# Antibody variants against a thioredoxin domain-containing protein

Target, a thioredoxin domain-containing protein from Pseudomonadota: MPEIVVSDLSQLETAINESPAVLAYFSGPNCNVCKVVKPKILELLKSQFPQMDLYYVDCDALPQAASQYGVLSIPAVALFFDRKETKRLVRTFSIGELEQAISRPYELLFTD

Starting antibody Fv, its residues marked VH or VL and numbered sequentially along each chain: VH: QVQLQQSGADLVRPGASVKLSCTASGFSISDKIMHWVKQRPEQGLEWIGRIIIALGTKKYAPKFQDKATLTADTSSNTAYLQLSSLTSEDTAVYYCGRGLFLLSWGQGTTLTVSS VL: DIVMTQSQKLMSTSVGDRVSITCKASQIVKNYLAWYQQKPGQSPKPLIYLATKRHTGVPDRFTGSGSGTDFTLTINNVQSDDLADYFCLQAYSDPPTFGAGTKLELK

Co-folded model of the target and the binder:
Amino acid sequence: MPEIVVSDLSQLETAINESPAVLAYFSGPNCNVCKVVKPKILELLKSQFPQMDLYYVDCDALPQAASQYGVLSIPAVALFFDRKETKRLVRTFSIGELEQAISRPYELLFTD
Amino acid sequence: QVQLQQSGADLVRPGASVKLSCTASGFSISDKIMHWVKQRPEQGLEWIGRIIIALGTKKYAPKFQDKATLTADTSSNTAYLQLSSLTSEDTAVYYCGRGLFLLSWGQGTTLTVSS
Amino acid sequence: DIVMTQSQKLMSTSVGDRVSITCKASQIVKNYLAWYQQKPGQSPKPLIYLATKRHTGVPDRFTGSGSGTDFTLTINNVQSDDLADYFCLQAYSDPPTFGAGTKLELK
């Protein structure tokens, strides 16, 4: 399950409006915590939530994307289901908290 | 067992409004996506919109934005489709459905708009 | 809107045959593709979702394949009960859109 690295703001806006399930991960190249968290997010989505589309935002490269989405500190995760932001987790969150935030709306969309 | 039971056939005059119902059993409509779909022989199947109570969202196809209103009553486990300013183009079979991929369908309600 | 094209409007077949019904999306819809069967006077019956997954109770002779834009429903060992209309649906991009259908009839 590869992440998509956001190259411009219109790409993320399009993804949120077209995909049923998006995880936007706000990060940066000089954030050591972000580097530790990223592979854990990738493994969680691969193993449990394969229909989630993962978008990686480098907030140093795209500072306007972070400001437009109200991200004041990194790492941050914003979850979008049915084109609506349902949850945001900032800075100090566990993979367990992320799993719980994804599970219910994901089941709503993708299970019978 | 999952079941969607729709209201009976209706005959209405142009310009009127109608409210079609879809009552669920075997699940709570609060826990799933509820859709409405229109079917006419020459136009095929057309998605009208969806309501997702758990997320607080409603979405409509652009063609139905000014025609259709989706509501739900969780106490009766019933989804509703209201159609306004009826014309002959609204004569069709209307289905409710459950889930992103519409894996449960109601039996359909035939609406006839005739002067 | 994403246009879902089923190029074969009518297909004639015999019991026991293998039939492939195609559906093409005008844009990428990933694997968000479903197939339905509909008989006159009845509501659509779901067959396949997520492009390849059979809905509960659907016989093994129905298989879905494809991803992205090009999708196929294959019916192996066609039975007389399989004579119906078949539609695809994309559920990736709003509004969800259906194909116009392929009618399968016995020759």

All structures and binding outcomes here are computed predictions, not experimental measurements.

## Variant 1

What do VH Asp31→Ser (CDR-H1) and VL Asp94→Trp (CDR-L3) do to the starting design?

Result: The variant is predicted to bind worse. The aspartates form salt bridges with target Arg104 and Arg83, respectively, while their neutral replacements only graze the surface, probably too little compensation. Only an improvement replaces the parent sequence, so the starting design stays.

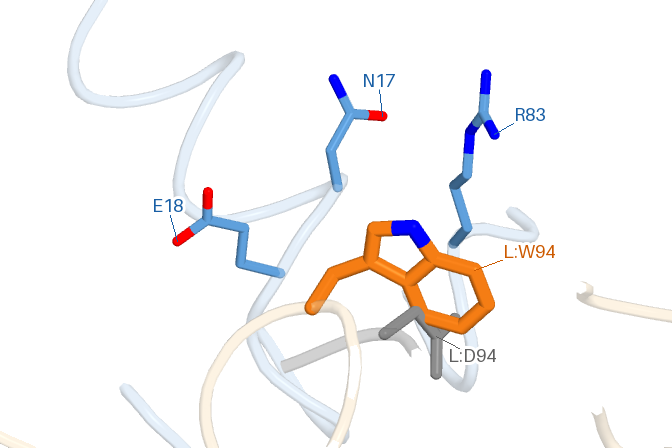
VL Asp94→Trp beside target Asn17, Glu18 and Arg83, with the old side chain gray, the new one orange and target residues blue. Throughout, dashed lines are the polar contacts of just the one model drawn; the text follows the consensus of the predictions, so the two can differ.

## Variant 2

How does the parent sequence respond to VH Arg98→Asp (CDR-H3), VL Tyr32→Gln (CDR-L1) and VL Asp94→Tyr?

Result: The modelled interface deteriorates sharply. The antibody repositions, and no replacement holds a stable contact. Salt bridges to target Asp112 and Arg83 vanish, as do the original tyrosine's packing against target Pro20 and Phe110 and its hydrogen bonds to Gln51.

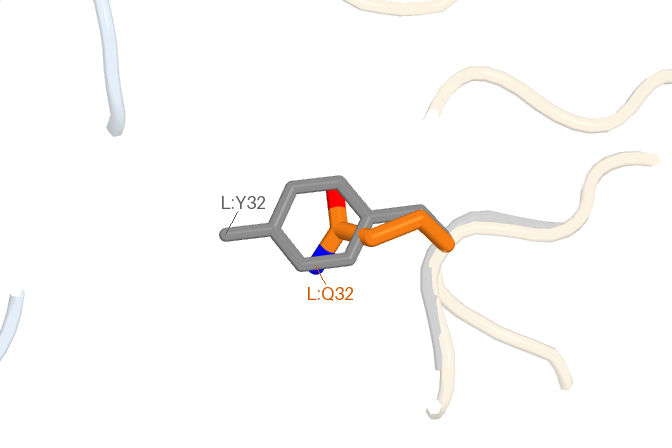
VL Tyr32→Gln, with the old binder superimposed on the new pose and no target residue near enough to draw.

## Variant 3

What follows from VH Gly99→Asn and VH Leu100→Phe, both in CDR-H3?

Result: Predicted binding is essentially unchanged. Phenylalanine trades leucine's contact with target Phe110 for Pro20 and Leu109, while asparagine only brushes the target's tail. VH Lys32 loses its hydrogen bonds to target Thr111, so gains and losses may cancel.

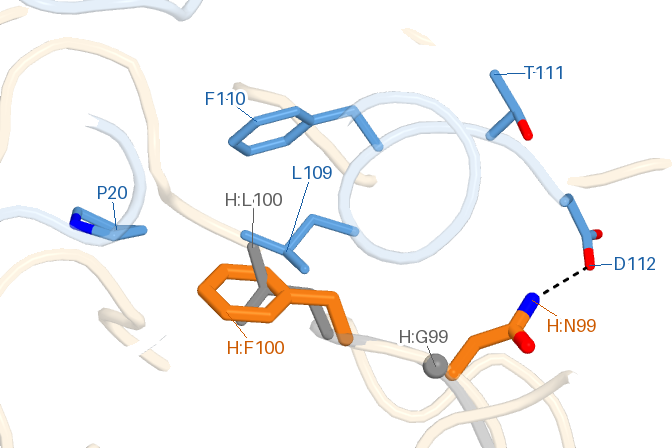
VH Leu100→Phe and Gly99→Asn with target Pro20, Leu109, Phe110, Thr111 and Asp112.

## Variant 4

How do VH Leu55→Phe (CDR-H2), VL Asn31→Ile (CDR-L1) and VL Asp94→Asn fare?

Result: This combination is predicted to bind much worse. Phenylalanine extends from target Phe81 to Pro105 and Leu108 but loses a backbone hydrogen bond to Lys84. Isoleucine gives up the hydrogen bond to target Gln51, and the new asparagine swaps the Arg83 salt bridge for a bond to Asn17's backbone. The polar losses plausibly outweigh the added packing.

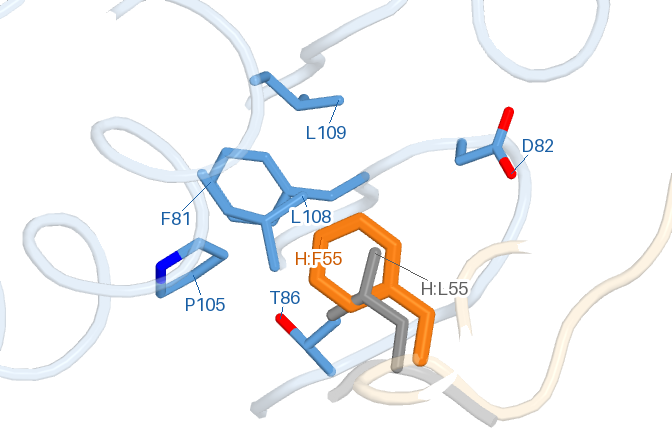
VH Leu55→Phe with target Phe81, Asp82, Pro105, Leu108 and Leu109.

## Variant 5

What happens with VH Lys32→Thr (CDR-H1), VH Arg50→Asn (CDR-H2) and VL Tyr92→His (CDR-L3)?

Result: The modelled interface deteriorates greatly. The VH mutations remove hydrogen bonds to target Thr111 and arginine's salt bridge with Asp82. Histidine turns to target Glu18, abandoning tyrosine's contacts with Ser19, Pro20, Asp53 and Arg83. Any of these losses could contribute.

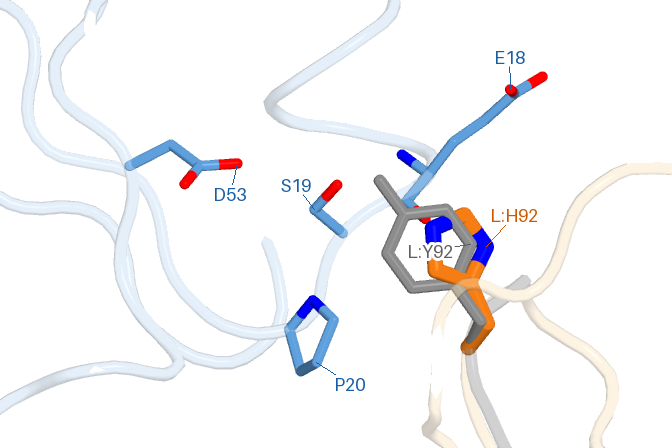
VL Tyr92→His with target Glu18, Ser19, Pro20 and Asp53.

## Variant 6

What is the effect of VH Asp31→Ser with VH Leu55→Ser and VH Gly56→Ala in CDR-H2?

Result: Predicted binding is far worse. The salt bridge to target Arg104 disappears. VH Ser55 keeps the backbone bond to target Lys84 but seems too small to cover Phe81. Alanine adds no contact, and neighbouring VH Thr57 lets go of target Asp82 and Lys84.

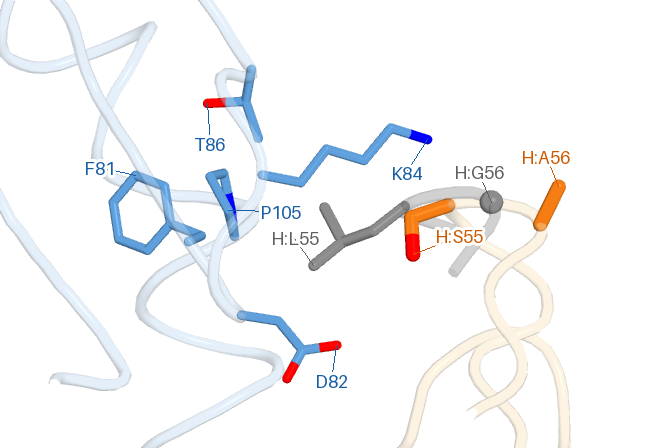
VH Leu55→Ser and Gly56→Ala with target Phe81, Asp82, Lys84 and Pro105.

## Variant 7

How do VH Lys32→Ser, VH Leu100→Lys and VL Lys30→Arg (CDR-L1) compare with the parent sequence?

Result: The variant is predicted to bind much worse. Arginine keeps the salt bridge to target Asp53 and adds Pro2, but serine loses the Thr111 bonds. VH Lys100 brings a charge against nonpolar target Pro20 and Leu109, which is probably costly. VH Arg98 also loses target Asp112.

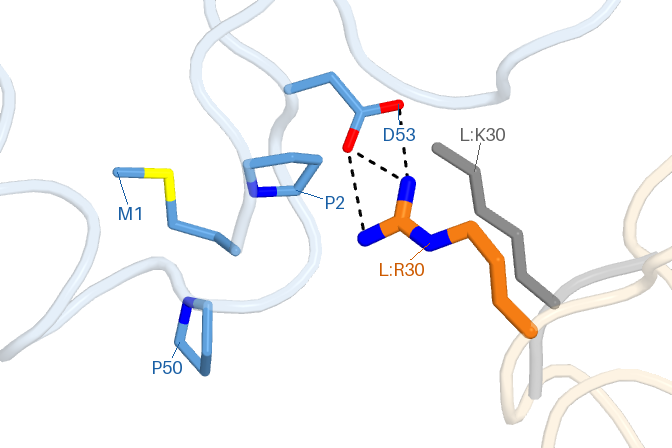
VL Lys30→Arg with target Met1, Pro2, Pro50 and Asp53.

## Variant 8

What does pairing VH Leu100→Phe with VL Lys30→Arg do?

Result: The modelled interface improves, and both mutations enter the parent sequence. Phenylalanine spans target Pro20, Leu109 and Phe110, where leucine reaches only the last. Arginine retains target Asp53, touches Pro2 and hydrogen-bonds to the backbones of Pro50 and Gln51, as its several donor groups allow. These gains apparently outweigh VH Lys32's lost bonds to target Thr111.

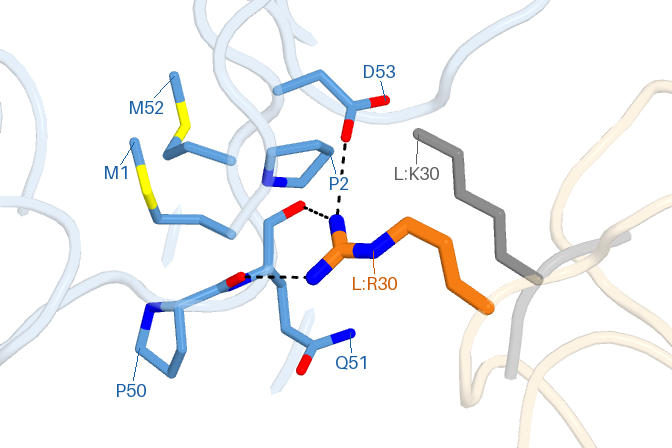
VL Lys30→Arg with target Pro2, Pro50, Gln51 and Asp53.

## Variant 9

What comes of VH Leu55→Asp, VL Asn31→Glu and VL Ser93→Pro (CDR-L3)?

Result: Predicted binding falls steeply. Aspartate gains a salt bridge with target Lys84 but forfeits leucine's packing against Phe81 and Leu108 and its backbone bond. Glutamate loses the hydrogen bond to target Gln51, and proline, like serine, only skims Glu18. An exposed charge pair seems a poor substitute for hydrophobic contact.

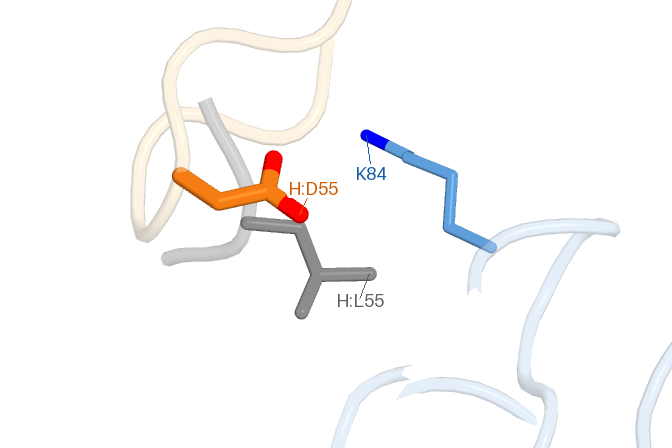
VH Leu55→Asp with target Lys84, the old binder superimposed on the new pose.

## Variant 10

How do VH Ile33→Pro (CDR-H1) and VL Ser93→Thr affect the interface?

Result: This variant is predicted to bind better and becomes the parent sequence. Proline rests against target Leu108 instead of Leu109 and may stiffen its loop, while VH Lys32 regains a bond to target Thr111's backbone. Threonine's extra methyl plausibly firms up contact with target Glu18. The gain comes despite VL Asp94 losing its salt bridge to target Arg83.

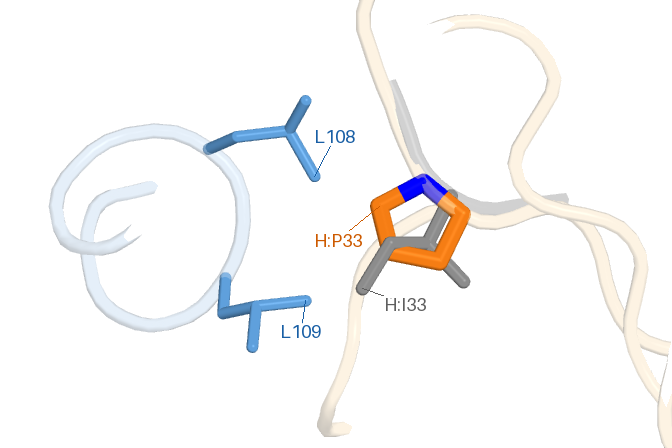
VH Ile33→Pro with target Leu108 and Leu109.

## Variant 11

What do VH Asp31→Ser and VH Lys32→His do together?

Result: The modelled interface holds about level. The aspartate no longer forms a salt bridge with target Arg104, so it has little to lose. Histidine drops lysine's bonds to the backbones of target Leu108 and Thr111, perhaps offset by VH Leu55 regaining target Leu108.

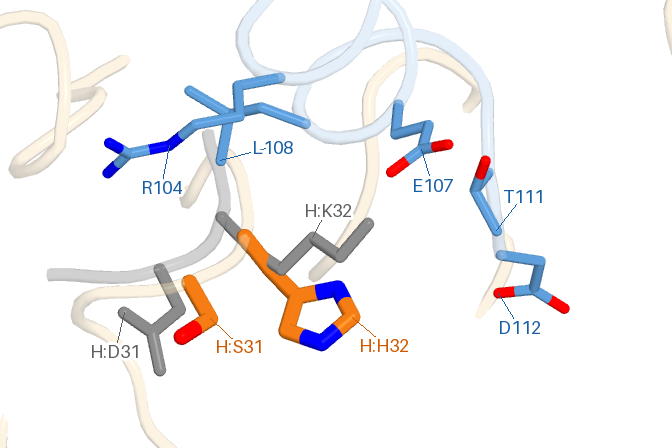
VH Lys32→His and Asp31→Ser with target Arg104, Leu108, Thr111 and Asp112.

## Variant 12

How do VH Ile52→Thr (CDR-H2), VH Leu103→Ile (CDR-H3) and VL Tyr92→Arg fare?

Result: The variant is predicted to bind worse. Threonine hydrogen-bonds to target Asp82, and arginine bonds to Ser19 and pairs with Asp53, but packing against Leu108 and Pro20 is lost. VH Ile103 keeps leucine's contact with target Asp112. Again, polar gains appear not to repay lost nonpolar contact.

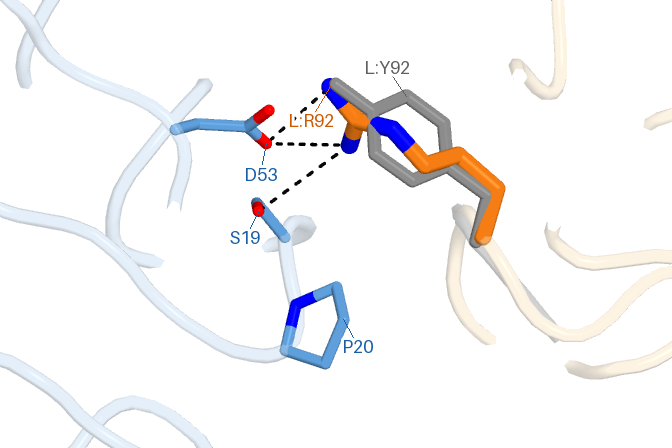
VL Tyr92→Arg with target Ser19, Pro20 and Asp53.

## Variant 13

What happens when VH Asp31→Ser accompanies VH Gly99→Asn?

Result: Predicted binding stays about the same. Neither position engages the target firmly before or after: serine grazes target Leu108, and asparagine brushes Thr111 and Asp112.

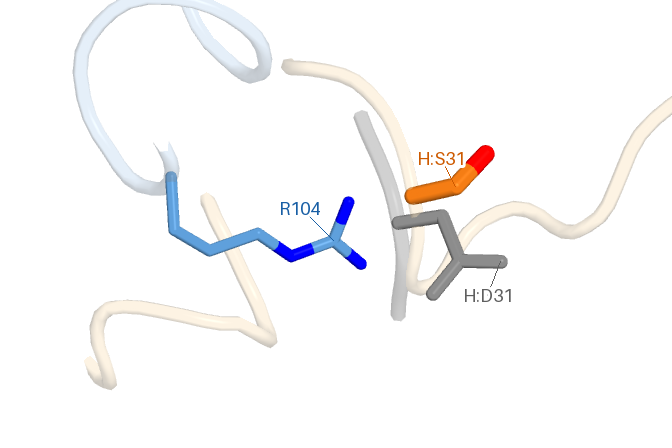
VH Asp31→Ser with target Arg104.

## Variant 14

What follows from VH Lys32→Leu and VL Arg30→Lys?

Result: The modelled interface deteriorates. Leucine's side chain cannot hydrogen-bond to the backbones of target Leu108 and Thr111. VL Lys30 preserves the salt bridge with target Asp53 but loses Pro2, Pro50 and Gln51. Arginine may therefore offer more than charge, though the two mutations' effects cannot be separated.

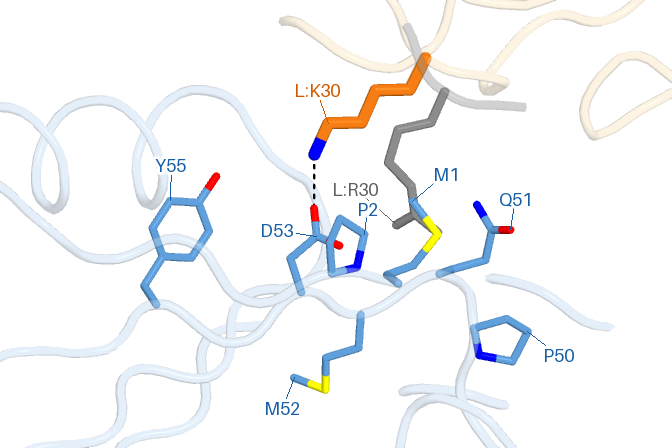
VL Arg30→Lys with target Pro2, Pro50, Gln51 and Asp53.

## Variant 15

What is the effect of VH Ser28→Thr (CDR-H1) with VH Leu55→Phe?

Result: There is no clear change in predicted binding. VH position 28 stays out of contact. Phenylalanine keeps target Phe81 and Lys84 and adds Asp82, Pro105, Leu108 and Leu109, so the contacts do not explain the tie. Its tolerance here suggests that the VL mutations drive the loss in variant 4.

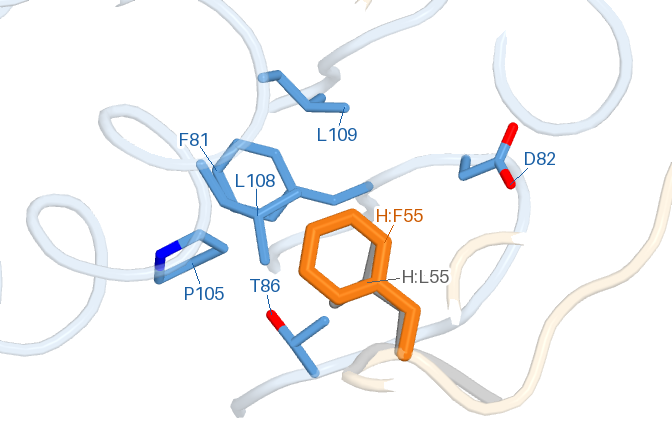
VH Leu55→Phe with target Phe81, Asp82, Pro105, Leu108 and Leu109.

## Variant 16

How does the parent sequence respond to VH Asp31→Glu and VH Lys32→Asp?

Result: The pair is predicted to bind worse. Glutamate, though longer, still only grazes target Arg104. VH Asp32 loses lysine's backbone bonds and may be repelled by the target's acidic tail, where VH Arg98's salt bridge to target Asp112 also breaks.

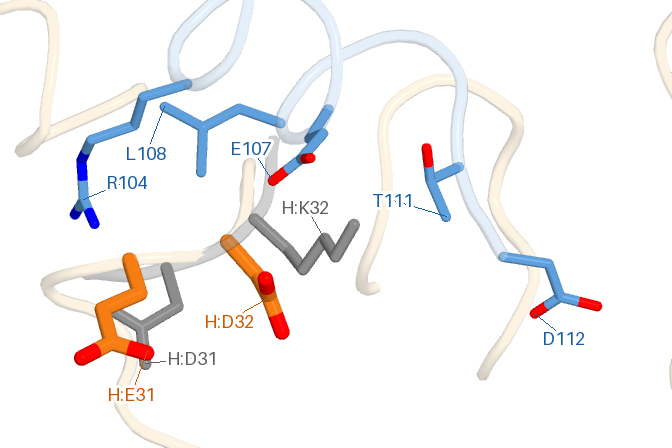
VH Lys32→Asp and Asp31→Glu with target Arg104, Glu107, Leu108, Thr111 and Asp112.

## Variant 17

What do VH Ile52→Val, VL Asp94→Trp and VL Pro96→Ala (CDR-L3) do?

Result: The modelled interface improves, and all three join the parent sequence. Tryptophan replaces a charge lying near acidic target Asp82, lies against Glu18 and forms a backbone-to-backbone hydrogen bond with it. Valine loosens isoleucine's contacts with target Asp82 and Leu108, while VH Pro33 reaches target Leu109. Alanine makes no contact but may relax the loop. Unlike in variant 1, tryptophan has no salt bridge to sacrifice, which could help explain the difference.

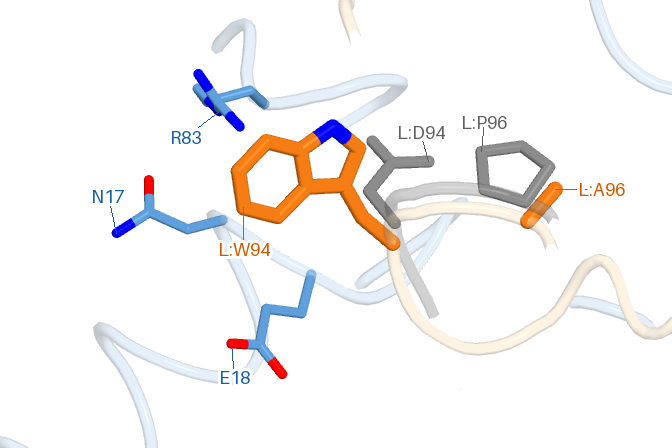
VL Asp94→Trp and Pro96→Ala with target Asn17, Glu18 and Arg83.

## Variant 18

What comes of VH Lys59→Arg (CDR-H2), VH Arg98→Ala and VL Asn31→Tyr?

Result: Predicted binding worsens. The new arginine adds a hydrogen bond to target Asn17 but remains beside positive Arg83. Alanine removes the salt bridge to target Asp112, and tyrosine loses the bond to Gln51. VL Arg30's bonds to the target backbone also disappear, and these losses probably dominate.

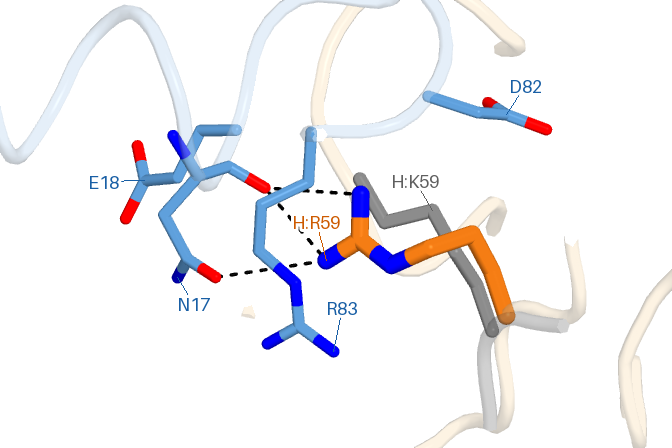
VH Lys59→Arg with target Asn17, Glu18, Asp82 and Arg83.

## The best design

Variant 17 is best overall, with a confidently modelled interface, and is predicted to bind far better than the start. It carries VH Pro33, Val52 and Phe100 and VL Arg30, Thr93, Trp94 and Ala96.

Final sequence: VH: QVQLQQSGADLVRPGASVKLSCTASGFSISDKPMHWVKQRPEQGLEWIGRIVIALGTKKYAPKFQDKATLTADTSSNTAYLQLSSLTSEDTAVYYCGRGFFLLSWGQGTTLTVSS VL: DIVMTQSQKLMSTSVGDRVSITCKASQIVRNYLAWYQQKPGQSPKPLIYLATKRHTGVPDRFTGSGSGTDFTLTINNVQSDDLADYFCLQAYTWPATFGAGTKLELK

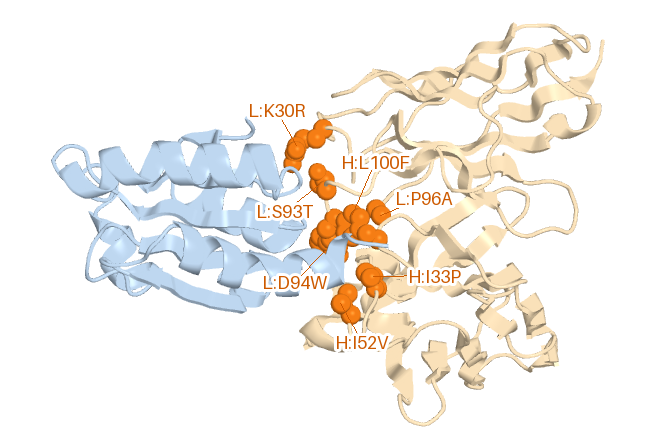
The final complex, with the target pale blue, the binder pale orange and side chains that differ from the start as orange spheres.

## What the predictions favor

Because mutations are tested in groups, individual preferences are inferences. The predictions favor hydrophobic cover for target Pro20, Leu109 and Phe110, supplied by aromatic VH Phe100, VL Tyr32 and VL Tyr92. They also favor leucine or phenylalanine at VH 55, near target Pro105 and Leu108, with compact VH Pro33 against target Leu109.

Arginines at VL 30, VH 50 and VH 98 suit target Asp53, Asp82 and Asp112, respectively. VL Asn31 hydrogen-bonds to target Gln51, and VH Lys32 to Thr111, although histidine is tolerated at the latter binder position. VL Thr93 and Trp94, alongside VL Ala96, fit against target Glu18.

The predictions disfavor combinations that put small polar or charged residues at VH 55, lysine at VH 100 or aspartate at VH 32, or that replace VH Arg98, VL Asn31 or the two VL tyrosines. New polar contacts seldom repay the packing they displace.